The target is the DUF3077 domain-containing protein from Pseudomonas.

Target sequence: MYSQPRHYPPGASKRFALEQNQRLFDKAFALQHAAYEMLERSDLDAETFSHYQALKTKAHNQAREAIEHLQLVDRDIA

Starting nanobody, numbered sequentially: QVQLVESGGGLVQAGGSLRLSCTASGRTSSLYAMAWFRQAPGKERDRVSAIEFIPPGTWYHDSVKGRFTISRDNAKNTVYLQMNSLKPEDTAVYYCAASESVDIFRESDYDYWGQGTQVTVSS

The predicted pose of the binder on its target:
Amino acid sequence: MYSQPRHYPPGASKRFALEQNQRLFDKAFALQHAAYEMLERSDLDAETFSHYQALKTKAHNQAREAIEHLQLVDRDIA
Amino acid sequence: QVQLVESGGGLVQAGGSLRLSCTASGRTSSLYAMAWFRQAPGKERDRVSAIEFIPPGTWYHDSVKGRFTISRDNAKNTVYLQMNSLKPEDTAVYYCAASESVDIFRESDYDYWGQGTQVTVSS
């Protein structure tokens, strides 16, 4: 299903692809939320700040993957 | 090659509200975040709020949480700062900034800056 670009048939297959895309975005949002929680700690040290930066980078990369997936889904809509 | 233009500043009584706007033009597709900073006379410039685009997210300085709201209109390449319950200590020049970096923590993470708009809150 996710190995190569494909034409999605209309209806239920398209809805499934959009639901999977939403799960990809939800992962990115959870990572960004975790990053913000790291910054709100009162005892922020260098290691914790590095963990924050790693989470921010992961959130960004996950969101870019979700956007690329959505573009493939939207191409099949047109 | 991004230009930022702020608007919406002015004089307002304590307890009042203002809405600042910042419109980005040029190669805006390279931007990952926009922010508002402010600088009061004789003070260092402070980060007030930021909005990240990918994924969407917002950040607020503790001194403005619950009073200020940052938002974005992607179609207009415009970021807003709704400022409610304004206090005399909010008096400052407010600057819009934009970043091509995923980090929004440091002032040096912002590549483009507007000329600023004055906000004055009278008691």

Every structure and binding outcome described here is a computational prediction, not a measurement.

Phe105Met, in CDR3, gives about as good a predicted binder as the starting nanobody. Phe105 rests against target Leu39 and Phe49. Methionine keeps both contacts and reaches target Tyr52, while binder Pro55 loses touch with target Ala28. A flexible hydrophobic chain can apparently stand in for the ring, but it offers no advantage and is not kept.

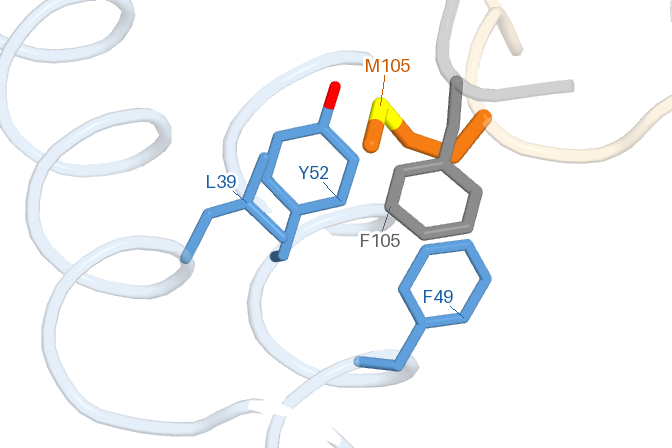
Phe105Met with target Leu39, Phe49 and Tyr52, showing the old side chain in gray, the new one in orange and target residues in blue. Only one of the repeated predictions is pictured each time, with dashes for its possible hydrogen bonds; only those that persist from model to model count as bonds in the text.

Pro56Gly, in CDR2, makes a poorer predicted binder than the starting design. The proline lies against target Phe29, whereas the glycine design cannot be placed reliably on the target. Glycine removes that nonpolar surface and frees the backbone, and either effect could explain the loss.

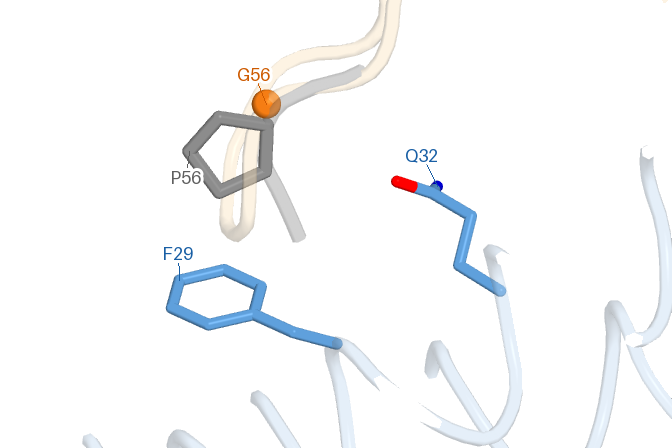
Pro56Gly laid onto the earlier design's pose, with target Phe29 and Gln32.

With Thr58Phe, also in CDR2, predicted binding is essentially unchanged. Threonine only grazes target Tyr36, and the larger phenylalanine does no more, so placing a second aromatic ring nearby yields no useful packing.

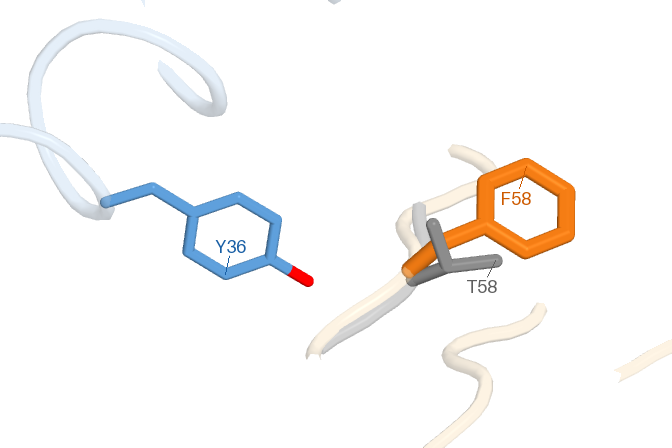
Thr58Phe beside target Tyr36.

Thr58Val is neither a better nor a poorer predicted binder, and the starting nanobody remains the current lead. Valine replaces the hydroxyl with a methyl group and makes the same marginal contact with target Tyr36. Position 58 seems too peripheral for either mutation to matter.

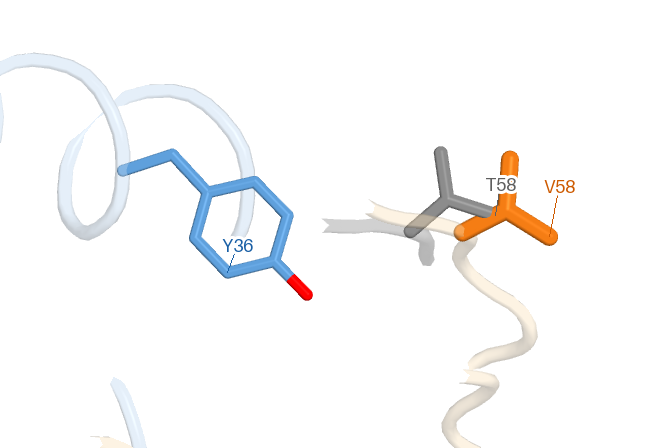
Thr58Val beside target Tyr36.

The CDR2 mutation Pro55Phe yields a poorer predicted binder. Pro55 nestles among target Ala28, Phe29, Gln32, Ala59 and Ala63 and makes a backbone hydrogen bond to Gln32. With phenylalanine, no dependable binding mode emerges. The small helical alanines probably leave a recess that fits the compact proline but not a bulky aromatic ring.

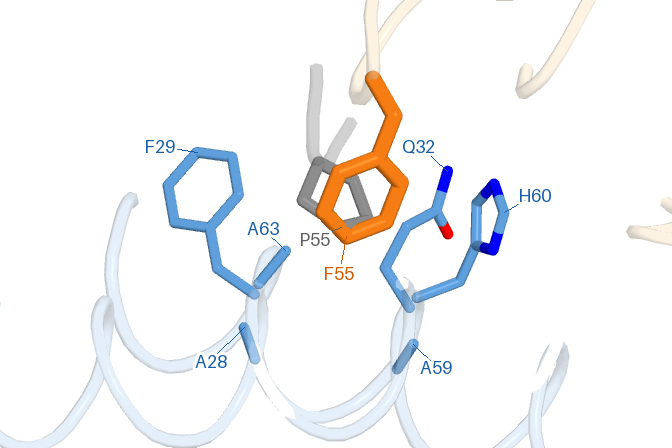
Pro55Phe among target Ala28, Phe29, Gln32, Ala59, His60 and Ala63.

Tyr32Ile, in CDR1, is a better predicted binder and becomes the current lead. Both side chains lie against target His60, while binder Ile54 gives up its contact with target Ile67. The smaller, branched side chain may sit more comfortably beside the histidine, but the contacts themselves do not explain the gain.

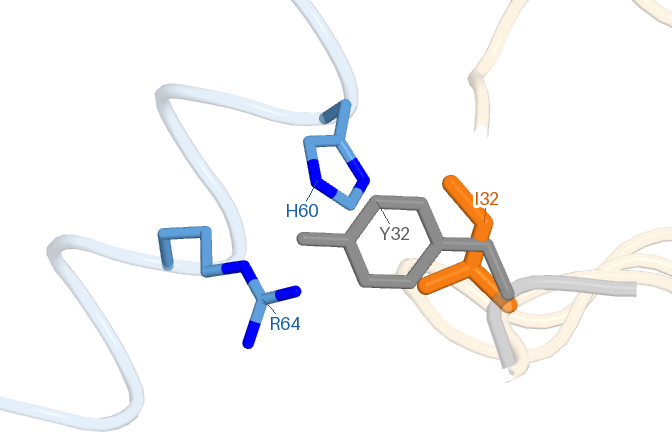
Tyr32Ile with target His60 and Arg64.

Adding Val102Leu in CDR3 leaves predicted binding level with the current lead. Leucine preserves valine's backbone hydrogen bond to target Lys56 and its packing against target His60, and extends to target Thr57. The extra reach brings no evident benefit, so valine stays.

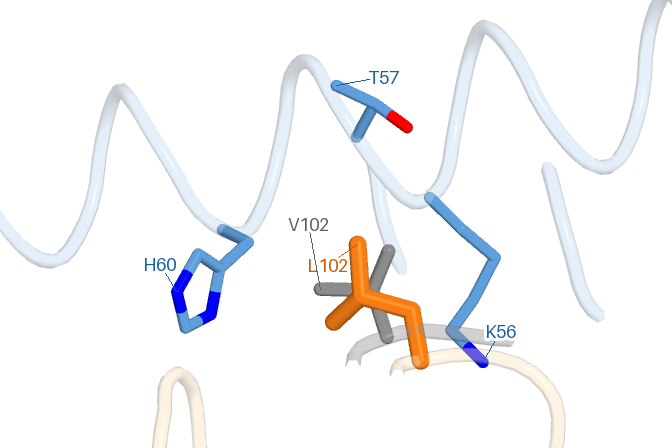
Val102Leu with target Lys56, Thr57 and His60.

Pro55Leu produces a poorer predicted binder than the current lead. Proline's close fit among target Ala28, Phe29, Gln32, Ala59 and Ala63 gives way to an uncertain placement of the nanobody. Since leucine is also nonpolar, the site probably depends on proline's shape or backbone constraint as well as its hydrophobicity.

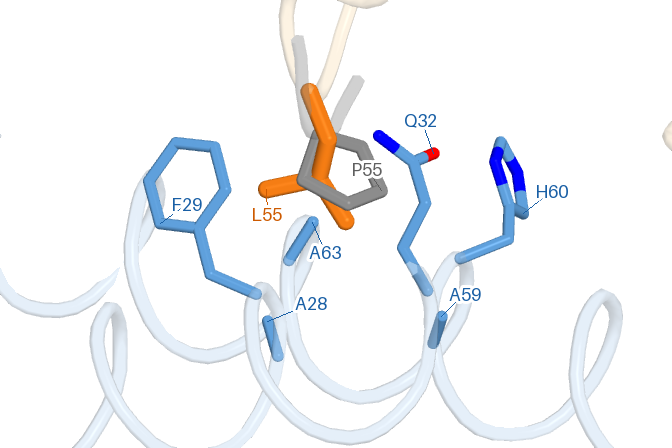
Pro55Leu among target Ala28, Phe29, Gln32, Ala59, His60 and Ala63.

The Ile54Asp design, altered in CDR2, is a far poorer predicted binder. In the current lead, Ile54 contacts target His60, Ala63 and Arg64 and forms a backbone hydrogen bond to His60. Aspartate could in principle pair with the arginine, yet no convincing complex is modelled. Losing nonpolar packing and partly burying a charge are the likely costs.

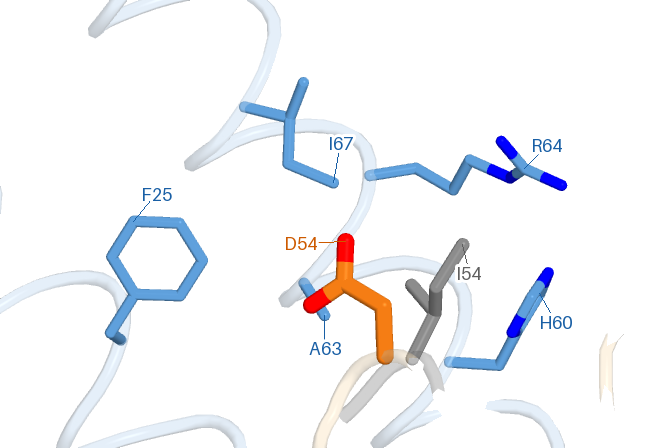
Ile54Asp laid onto the earlier design's pose, with target Phe25, His60, Ala63, Arg64 and Ile67.

Glu52Asp, in CDR2, gives a far better predicted binder and joins Tyr32Ile in the current lead. Aspartate retains the hydrogen bond to target Tyr36 and the salt bridge with target Lys56, while its packing shifts from Lys56 to target Gln32. Elsewhere, binder Trp59 and Asp103 gain packing against target Tyr36 and Gln53, respectively, and binder Ile104 gains a backbone hydrogen bond to target Tyr52. Shortening the acid by one methylene may let the neighbouring loops settle closer without sacrificing its polar interactions.

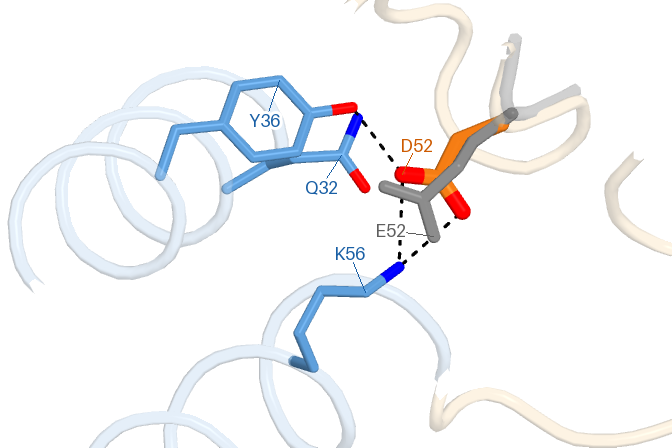
Glu52Asp with target Gln32, Tyr36 and Lys56.

Val102Thr is a comparable predicted binder to the current lead and is not carried forward. Threonine, similar in shape to valine, keeps the backbone hydrogen bond to target Lys56 and the contact with target His60, and adds packing against Lys56. A bond made through the backbone may be why this position accepts both leucine and threonine.

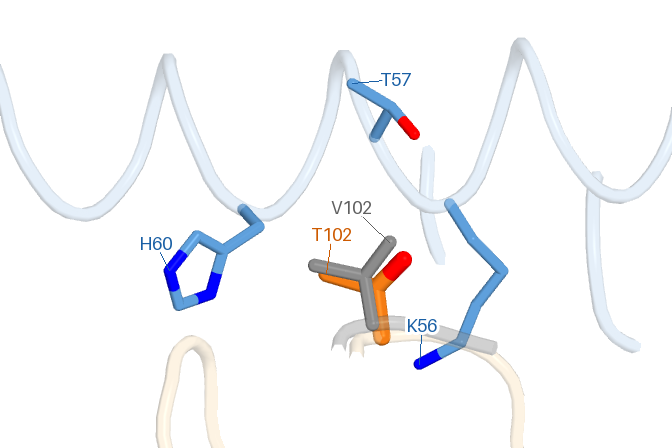
Val102Thr with target Lys56, Thr57 and His60.

With Pro55Met, the nanobody becomes a far poorer predicted binder. Where proline fills the recess beside target Phe29 and hydrogen-bonds through the backbone to target Gln32, methionine leaves the complex poorly defined. Even an adaptable, unbranched chain does not substitute, which suggests a need for compactness or rigidity.

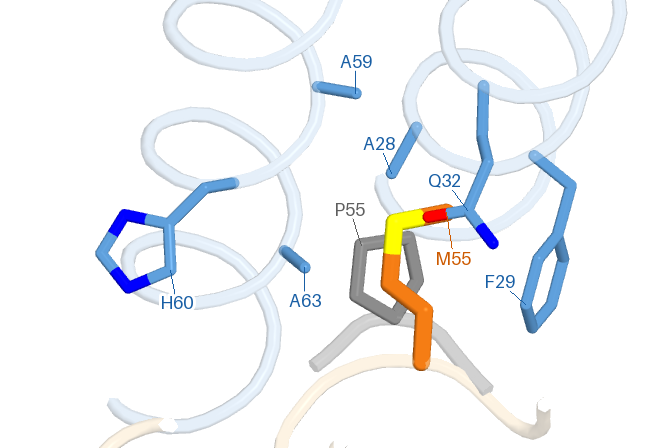
Pro55Met among target Ala28, Phe29, Gln32, Ala59, His60 and Ala63.

Ile54Tyr results in a far poorer predicted binder. Tyrosine maintains the backbone hydrogen bond to target His60 and the packing against His60 and Arg64, but exchanges target Ala63 for Ile67. Binder Pro56 also loses its backbone hydrogen bond to target Gln32. The large ring may be unable to sit close to the alanine and so disturb the adjoining CDR2 turn.

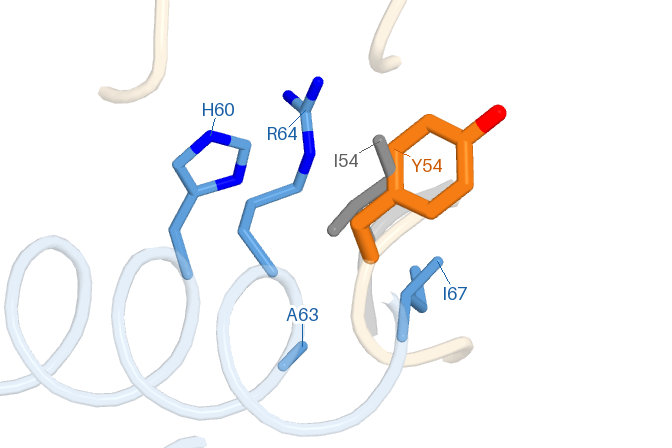
Ile54Tyr with target His60, Ala63, Arg64 and Ile67.

The Asp52His design is a far poorer predicted binder than the current lead. Asp52 links target Tyr36 and Lys56 through a hydrogen bond and a salt bridge, and with histidine no reliable arrangement is found. The bulkier, mostly neutral imidazole presumably cannot replace a carboxylate next to the lysine.

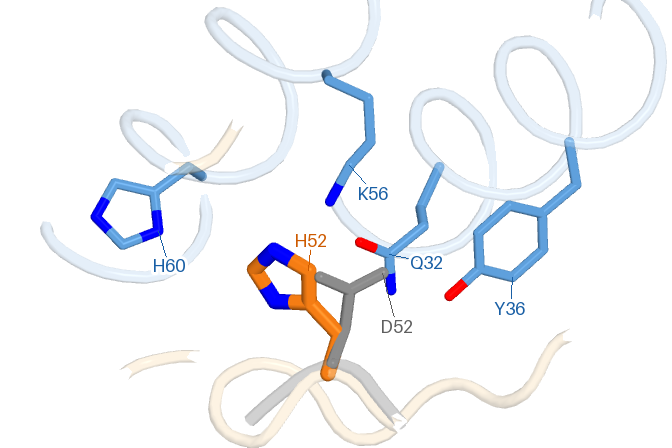
Asp52His laid onto the earlier design's pose, with target Gln32, Tyr36, Lys56 and His60.

Phe105Leu makes a poorer predicted binder. In the current lead, Phe105 covers target Leu39, Leu44, Phe49 and Tyr52, and leucine misses the loop residue Leu44. Also lost are the packing of binder Trp59 against target Tyr36 and the backbone hydrogen bond from binder Ile104 to target Tyr52. Because the longer methionine is tolerated, albeit in the starting design, reach may matter more here than aromaticity.

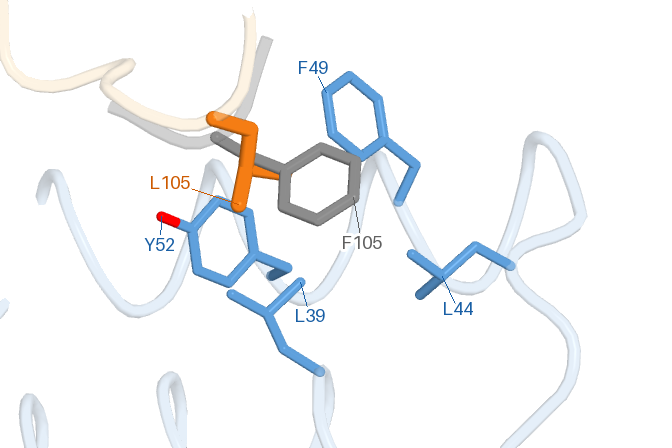
Phe105Leu with target Leu39, Leu44, Phe49 and Tyr52.

Ile104Val, in CDR3, makes no appreciable difference to predicted binding and is not retained. The backbone hydrogen bond to target Tyr52 survives, but the shorter side chain no longer touches target Lys56. Binder Trp59 gains contact with target Leu39, while binder Asp52 loses packing against target Gln32 and binder Asp103 loses its hydrogen bond to target Gln53. Isoleucine's additional carbon appears dispensable.

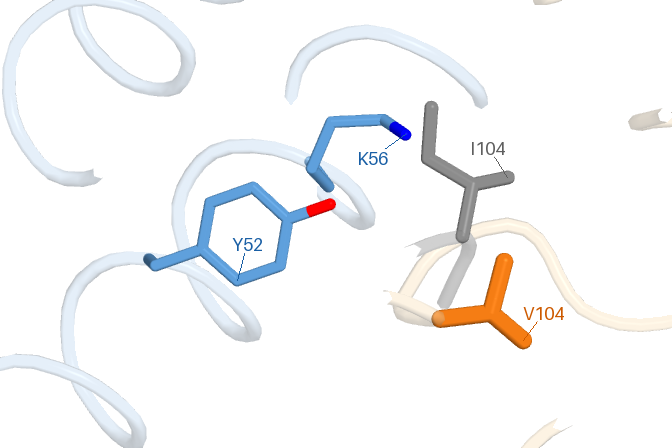
Ile104Val with target Tyr52 and Lys56.

Introducing Asp52Met gives a far poorer predicted binder. Aspartate engages target Gln32, Tyr36 and Lys56, whereas the methionine design finds no well-defined position on the target. Methionine cannot form the salt bridge and is a weak hydrogen-bond acceptor. Together with the histidine result, this points to a need for negative charge.

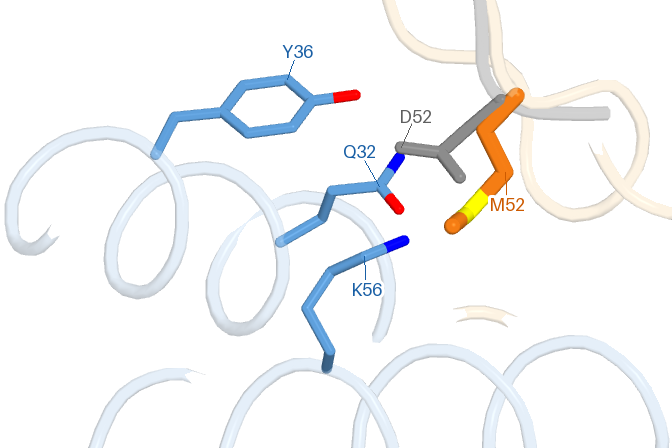
Asp52Met laid onto the earlier design's pose, with target Gln32, Tyr36 and Lys56.

Asp109Ser, in CDR3, yields a better predicted binder and is added to the current lead. Neither residue touches the target consistently. Binder Asp103, however, moves its hydrogen bond and packing from target Gln53 to Tyr52, binder Val102 gains packing against target Lys56, and binder Trp59 loses contact with target Tyr36. Removing the charge may alter how CDR3 settles, though no direct contact accounts for the gain.

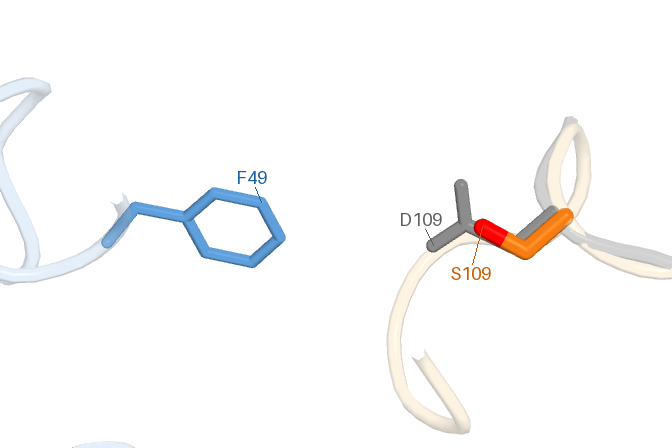
Asp109Ser with target Phe49.

Pro55Leu, now made alongside Tyr32Ile+Glu52Asp+Asp109Ser, is a far poorer predicted binder than the current lead. Proline still occupies the site formed by target Ala28, Phe29, Gln32, Ala59 and Ala63, and leucine again leaves the binding mode unresolved. The changes elsewhere apparently do not relax the demands of this site.

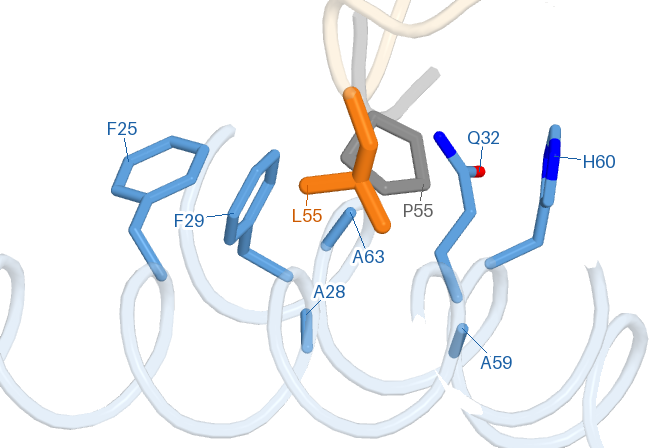
Pro55Leu among target Phe25, Ala28, Phe29, Gln32, Ala59, His60 and Ala63.

The best design overall is Tyr32Ile+Glu52Asp+Asp109Ser, a far better predicted binder than the starting nanobody, with a confidently modelled interface.

Final sequence: QVQLVESGGGLVQAGGSLRLSCTASGRTSSLIAMAWFRQAPGKERDRVSAIDFIPPGTWYHDSVKGRFTISRDNAKNTVYLQMNSLKPEDTAVYYCAASESVDIFRESSYDYWGQGTQVTVSS

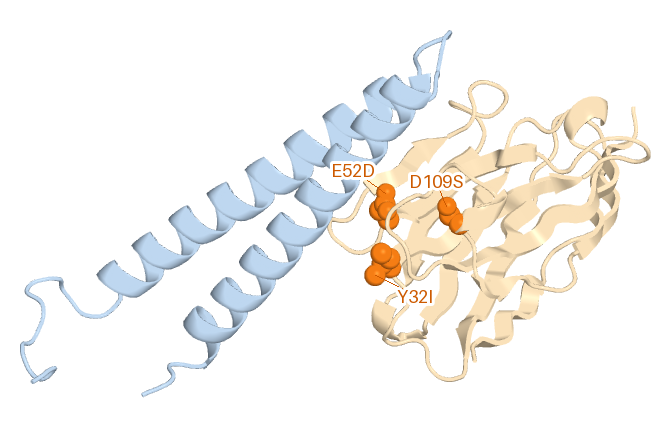
The final complex, with the target in pale blue, the binder in pale orange and the side chains of Tyr32Ile+Glu52Asp+Asp109Ser as orange spheres.

Against this mostly helical site, the predictions favor a closely fitted CDR2. Binder position 52 does best with an acid, preferably the shorter aspartate, to engage target Tyr36 and Lys56. Position 54 suits the moderately sized, nonpolar isoleucine against target His60, Ala63 and Arg64. Proline is preferred at both 55 and 56, the first in the alanine-lined recess and the second against target Phe29. In CDR1, isoleucine at 32 is favored over tyrosine beside target His60.

In CDR3, the predictions favor a hydrophobic side chain with good reach at 105, such as phenylalanine, for the patch around target Leu39 and Phe49. Binder positions 102 and 104 form backbone hydrogen bonds and tolerate the conservative changes tried, while serine is preferred to aspartate at 109, probably for indirect reasons. The final model also pairs binder framework Lys65 with target Glu40 and rests binder Arg106 against target Phe49, although no mutation tests either contact.

The changes to avoid, according to the predictions, are removing the acid at binder position 52, putting aspartate or a large ring at 54, replacing either CDR2 proline, and shortening 105 to leucine.